Edits to a minibinder against a Xenorhabdus toxin

The binder covered a surface made of a helix, a second short helix with the loop after it, and a loop near the end of the target chain. The target was a toxin from Xenorhabdus, possibly a single domain of it, and the 73-residue minibinder met it with helices 2 and 3. All structures and outcomes described here were computed rather than measured.

Target sequence: MTRLLTKLKVKVLIFILMTFSHFSHSISDKIELIDLIGLKLSQSNGVGTIEACRKWNLNTDDIYKIFKISNKYEYNPHREFDYAPCDMEGKVSLNGEIWNFYINGGGITILKKNNDTIYLGCNSKECDPFFLFPFDDTNL

Starting binder: LEREYRALVRRKERAVAKYPPNLPPERRKRADGFIKRMDAVISKYRSGDGGMSLREAYIWLEAYLDGFEHFLQ

Structure prediction before any mutation:
Amino acid sequence: MTRLLTKLKVKVLIFILMTFSHFSHSISDKIELIDLIGLKLSQSNGVGTIEACRKWNLNTDDIYKIFKISNKYEYNPHREFDYAPCDMEGKVSLNGEIWNFYINGGGITILKKNNDTIYLGCNSKECDPFFLFPFDDTNL
Amino acid sequence: LEREYRALVRRKERAVAKYPPNLPPERRKRADGFIKRMDAVISKYRSGDGGMSLREAYIWLEAYLDGFEHFLQ
């Protein structure tokens, strides 16, 4: 009886370790923020526009969320999203390869590595807290 | 700062007057969203109830107007 209970506990432990390893591997292998360089302004001399952009902040968890909930596009979807004269710039590792990222305040994210480009667009209600121009403007 | 704000309101009025009437529905939704945001800023400032200062109105009107004009290019 004691030996059987010990064997069952070992099998459950191995299963938990295998499951835990899968979760750790999935989290660590997909996306890792390497560097948050910071706010980058487009060409704008407007003091008000600069101040609006400076009120826009993203932390590490916000950036991971944006990458998770954004849709992937095969083209730059700039006609389908708002444009802000500011980006949050940094570096991210995707499956061990380093990409530069540019998150526009209007909802488009561009990832660049050499000649490769990934376009993301965040256009759901969950996106509203993360961008300078909220998708839902009913509470203005 | 008041003079600069009034100039922004006039710039907004000119930009909206040039707004293409036949945009595709998704682009029209985005353009209308900018107009709504700009109108809300102007209305809050005009109300005079202290809900929005002149400086806040200037900041947000300029930001939304820059976004609007860029979006329509």

Each trial edited the best binder so far, called the working design, and was compared with it.

1. K36→R + W60→Y changed a helix 2 lysine that grazed target D137 and L140, and a helix 3 tryptophan resting on target A52 and L132. Predicted affinity was lower. The binder could not be placed reliably, and the effects of the two edits could not be separated.

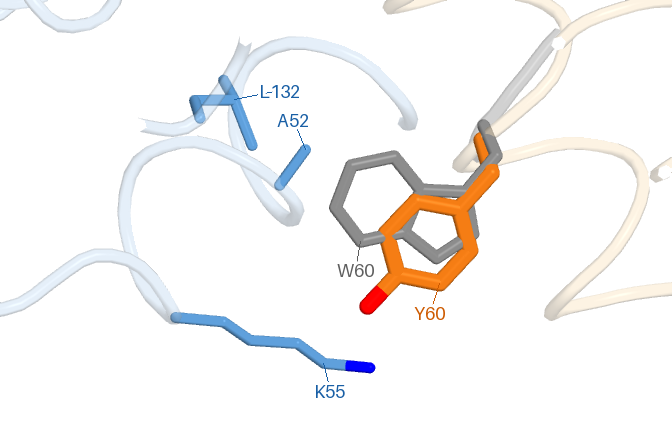
W60→Y, with the old side chain in gray, the new one in orange, and target A52, K55 and L132 in blue. The close-ups each come from a single predicted structure, whose polar contacts are dashed; the text follows the consensus of the predictions, so the two can differ.

2. I59→Y + A63→M altered helix 3, where I59 lay against target G48, E51 and A52, and A63 just reached target T49, A52 and F133. The pair came out far behind in the prediction. No dependable pose emerged; two larger side chains a turn apart may have crowded the target helix.

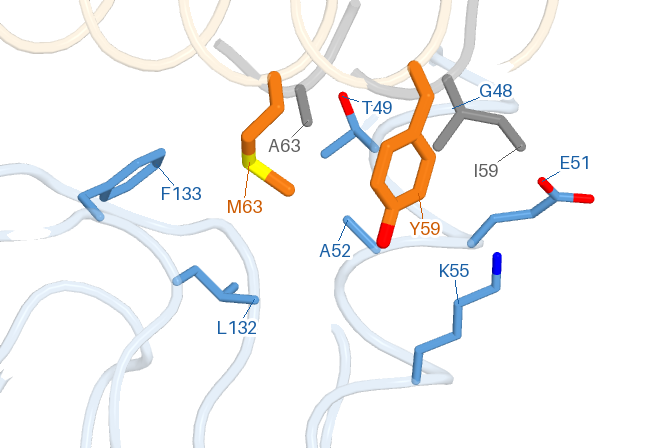
I59→Y + A63→M beside target G48, T49, E51, A52 and F133.

3. E26→A + G33→R altered helix 2, where E26 had no lasting target contact and G33 brushed target D137. The result was a predicted gain, and both edits were kept. A26 made no steady contact, whereas R33 formed a salt bridge with target D82 and leaned on D137. Binder R30 and R37 also gained contacts. Arginine plausibly suited this acidic patch, although neither edit was tested alone.

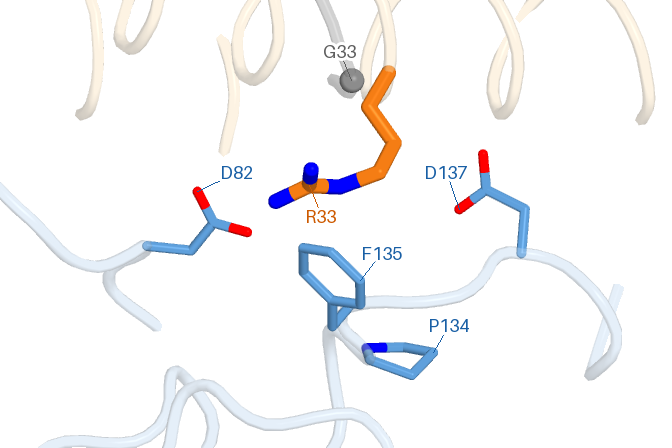
G33→R near target D82, P134, F135 and D137.

4. E62→R replaced a helix 3 glutamate that hydrogen-bonded to the backbone of target V47, G48 and T49. A large predicted loss followed, with no reliable placement. Backbone NH groups exposed at the start of a helix favor a carboxylate, and arginine probably could not cap them.

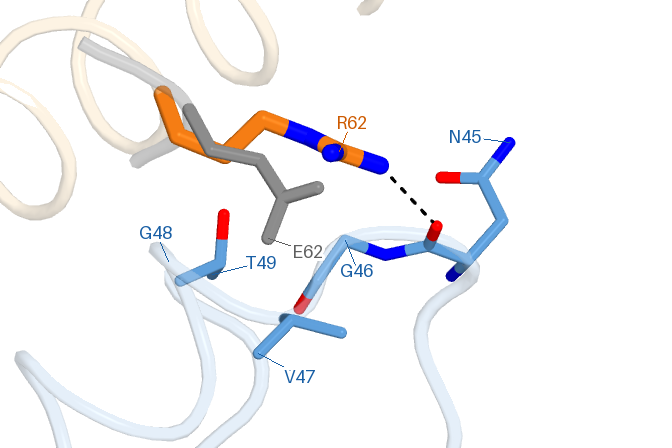
E62→R beside target G46, V47, G48 and T49.

5. K36→I exchanged the helix 2 lysine that lightly touched target D137. Predicted affinity was much lower, and the pose was uncertain. So faint a contact did not explain the size of the loss, though positive charge near this acidic loop may have mattered.

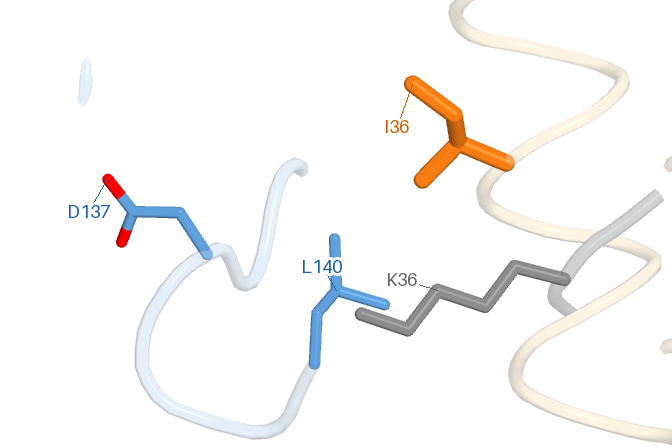
K36→I near target D137 and L140.

6. R27→H + R30→K changed two helix 2 arginines: R27 sat near the like charge of target R79, while R30 bonded to the R79 backbone and touched target E80. The design came out behind in the prediction. H27 hydrogen-bonded to target R79 and K30 to the backbone of target H78 and F81, while binder R37 left target F133. These mixed changes offered no clear cause.

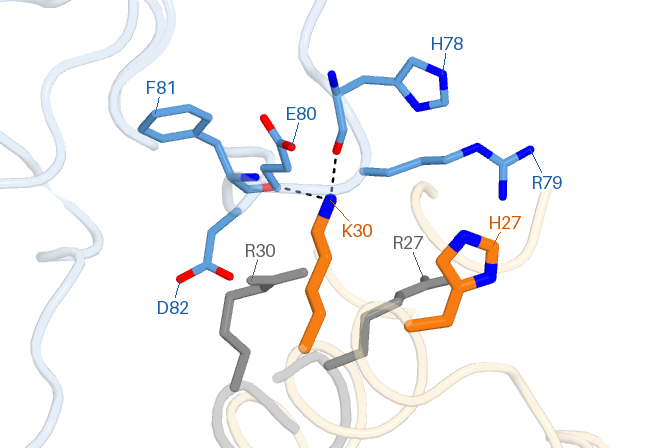
R27→H + R30→K along target H78 to D82.

7. R27→E changed only the arginine lying close to target R79. Predicted affinity was higher, and E27 entered the working design. It formed a salt bridge with R79, so the gain likely came from turning repulsion into attraction. Binder R30 also reached the backbone of target H78, and binder F71 met target Y83.

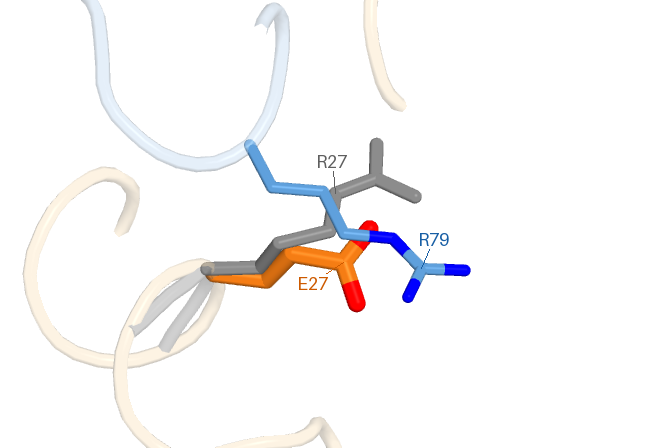
R27→E beside target R79, with the old binder laid onto the new pose.

8. D66→N altered a helix 3 aspartate hydrogen-bonded to target T49. The predicted loss was large, and no trustworthy pose remained. Asparagine is nearly the same size but neutral, which suggested that the site needed a charged acceptor.

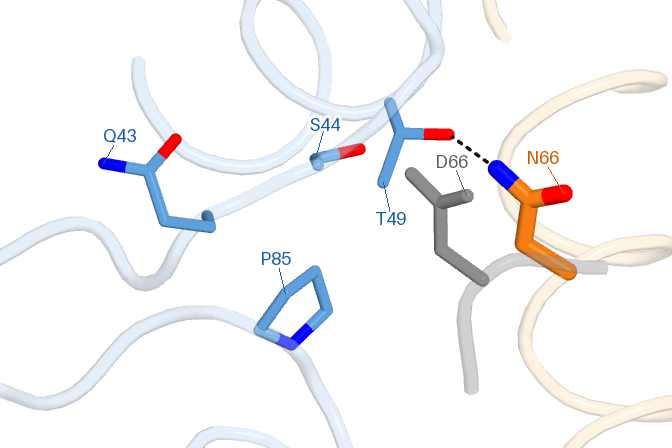
D66→N near target Q43, S44, T49 and P85.

9. H70→V replaced a histidine late in helix 3 that rested against target Y83. It came out far behind in the prediction. Valine still touched Y83, but binder F71 no longer did. A short, branched side chain may have been a poor substitute for the polar ring.

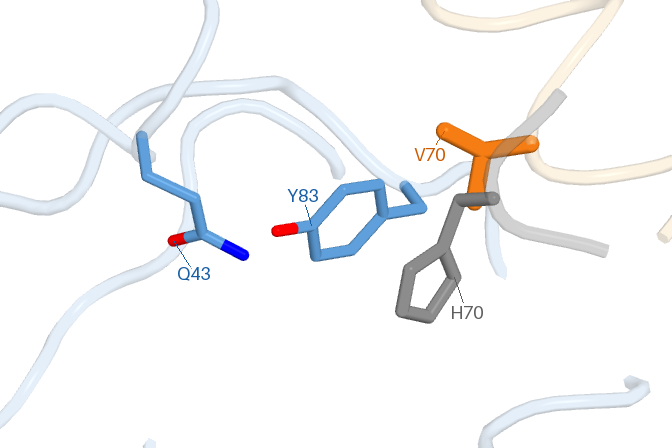
H70→V beside target Q43 and Y83.

10. A63→L enlarged the helix 3 alanine that scarcely reached target T49, A52 and F133. The edit came out ahead in the prediction and was carried forward. Leucine nestled against target A52, P85, L132 and F133, apparently filling a hydrophobic hollow. Binder R30 traded contacts at target H78 and R79 for a salt bridge with D82.

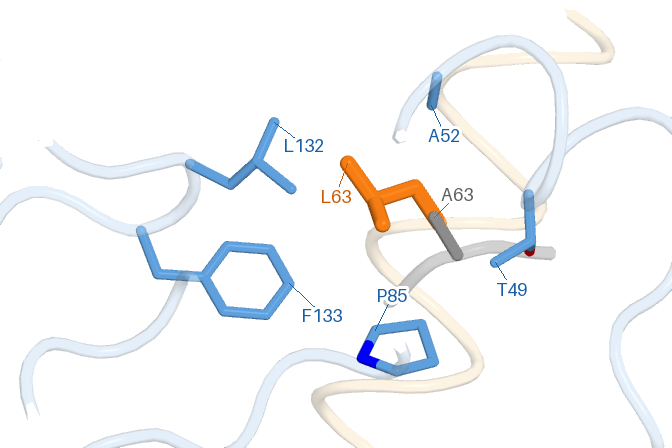
A63→L among target T49, A52, P85, L132 and F133.

11. Y64→R + F71→S replaced two helix 3 aromatics, Y64 lying on target F133 and F71 grazing target D82. Predicted affinity was far lower. R64 still touched F133 and S71 brushed target Y83, but binder F34 lost F133 and binder R30 lost its bridge to D82. The aromatic cluster around F133 may have loosened, though either edit could have contributed.

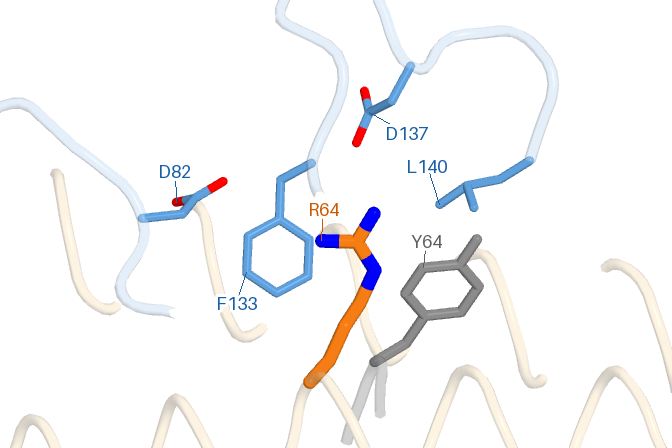
Y64→R near target D82, F133, D137 and L140.

12. E62→L + H70→L replaced the glutamate bonded to target G48 and T49 and the histidine against target Y83. A large predicted loss resulted, without a credible pose. A leucine side chain cannot hydrogen-bond, so losing the helix cap was a likely factor, but both positions had already proved sensitive alone.

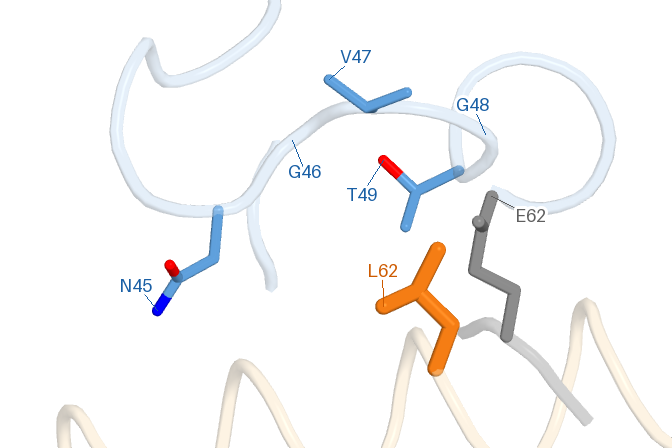
E62→L beside target G46, V47, G48 and T49.

13. R37→F + W60→F changed a helix 2 arginine that bonded to the backbone of target P134 and touched L140, and the tryptophan on target A52. Predicted affinity was higher, and the working design took both edits. F37 lay across target P134, D136, D137 and L140, binder R33 picked up the P134 backbone bond, and F60 had no persistent target contact. The broad fit of F37 on the loop was a plausible cause, but was not isolated.

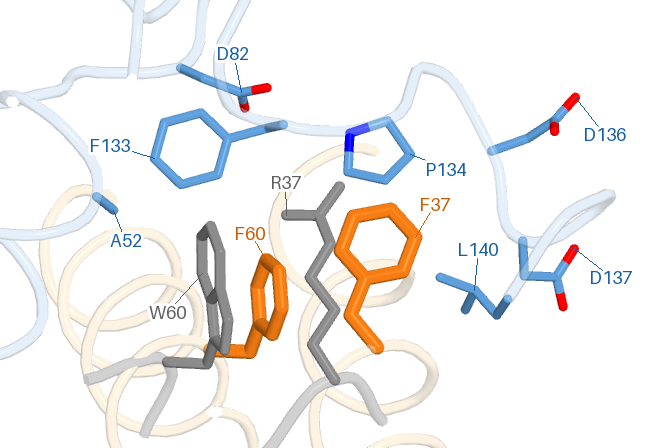
R37→F + W60→F with target A52, P134, D136, D137 and L140.

14. R55→L + L63→V altered a helix 3 arginine salt-bridged to target E51 and the leucine against target A52 and F133. The pair fell far behind in the prediction, and its placement was unreliable. Losing the charge pair, underfilling the hollow, or both could have been responsible.

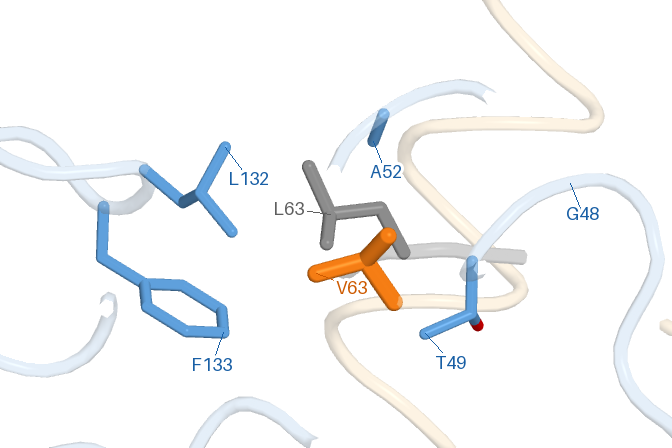
L63→V among target T49, A52, L132 and F133.

15. E27→H + F37→P replaced the partner of target R79 and the ring covering target P134, D136, D137 and L140. The predicted loss was large. H27 held no steady contact, P37 kept only L140, and binder K36 and A40 came away from the target loop. Proline may have distorted helix 2, compounding the loss of the salt bridge.

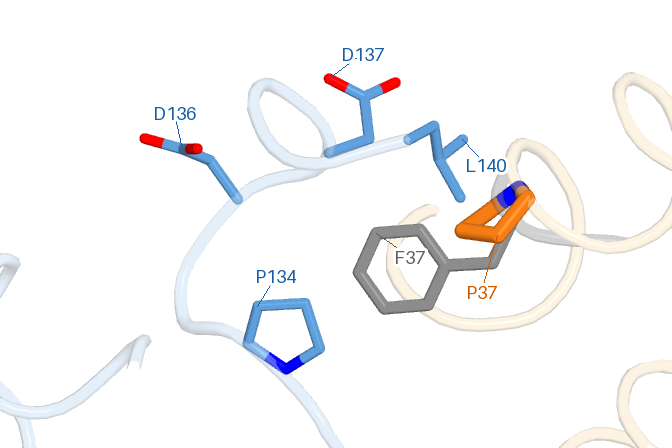
F37→P beside target P134, D136, D137 and L140.

16. K36→R exchanged the lysine that now rested on target D137. Predicted affinity was essentially unchanged, and lysine stayed. Arginine added a salt bridge with D137, perhaps offset by binder H70 losing its hydrogen bonds to target H78, R79 and F81. This tolerance pointed toward W60→Y as the liability in trial 1, although the surrounding design had since changed.

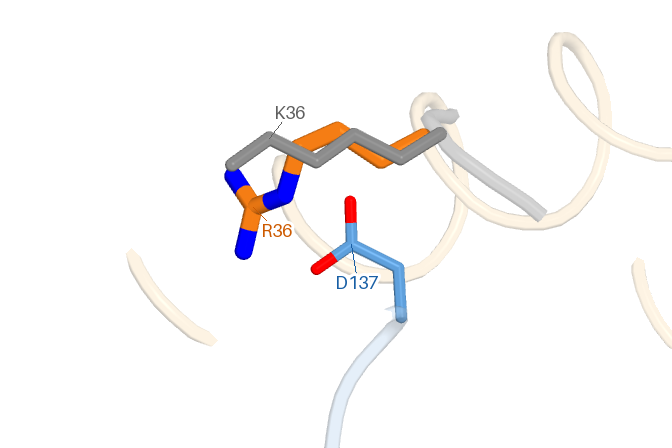
K36→R beside target D137.

17. R55→E + L63→V changed the partner of target E51 and the leucine on target A52 and F133. Predicted affinity was much lower. E55 had no stable target contact, and V63 touched target T49, A52 and F133, while binder E62 lost backbone bonds with target V47 and T49. As in trial 14, the missing salt bridge and the smaller side chain were both plausible causes.

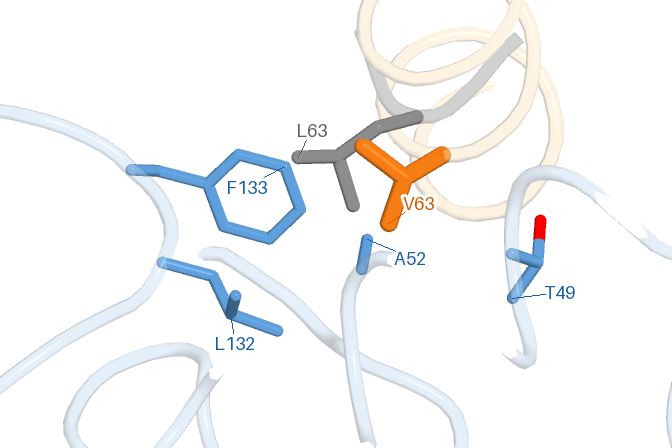
L63→V with target T49, A52, L132 and F133.

The best design was that of trial 13, which came out far ahead of the start in the prediction. It carried E26→A + R27→E + G33→R + R37→F + W60→F + A63→L.

Final binder: LEREYRALVRRKERAVAKYPPNLPPAERKRADRFIKFMDAVISKYRSGDGGMSLREAYIFLELYLDGFEHFLQ

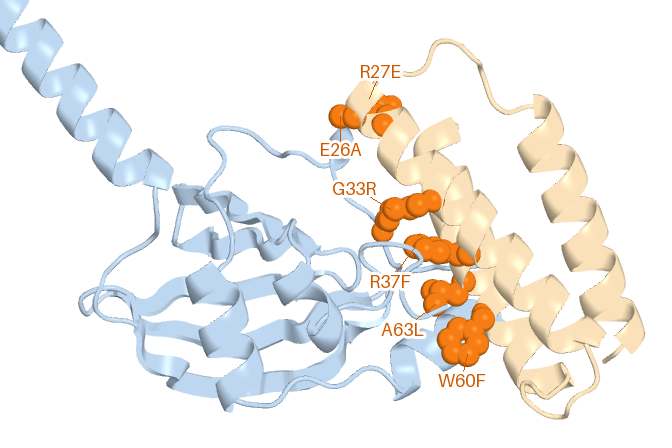
The whole final complex, with the target in pale blue, the binder in pale orange, and side chains that differ from the start as orange spheres.

On binder helix 3, the predictions favored carboxylates at 62 and 66 facing the start of the target helix, and leucine at 63 between target A52 and F133. They also favored histidine at 70 beside target Y83. Arginine at 55 opposite target E51 and aromatics at 64 and 71 were supported only by paired edits.

On binder helix 2, the predictions favored complementary charge: glutamate at 27 for target R79, arginines at 30 and 33 for target D82, and lysine or arginine at 36 for target D137. Phenylalanine at 37 suited the target loop from P134 to L140, though the evidence at 30, 33 and 37 also came from pairs.

The predictions argued most directly against reversing the charge at binder position 62, neutralizing 66, or placing a branched hydrophobic residue at 36 or 70. Designs with proline at 37, valine at 63, or bulkier residues at both 59 and 63 were disfavored as well.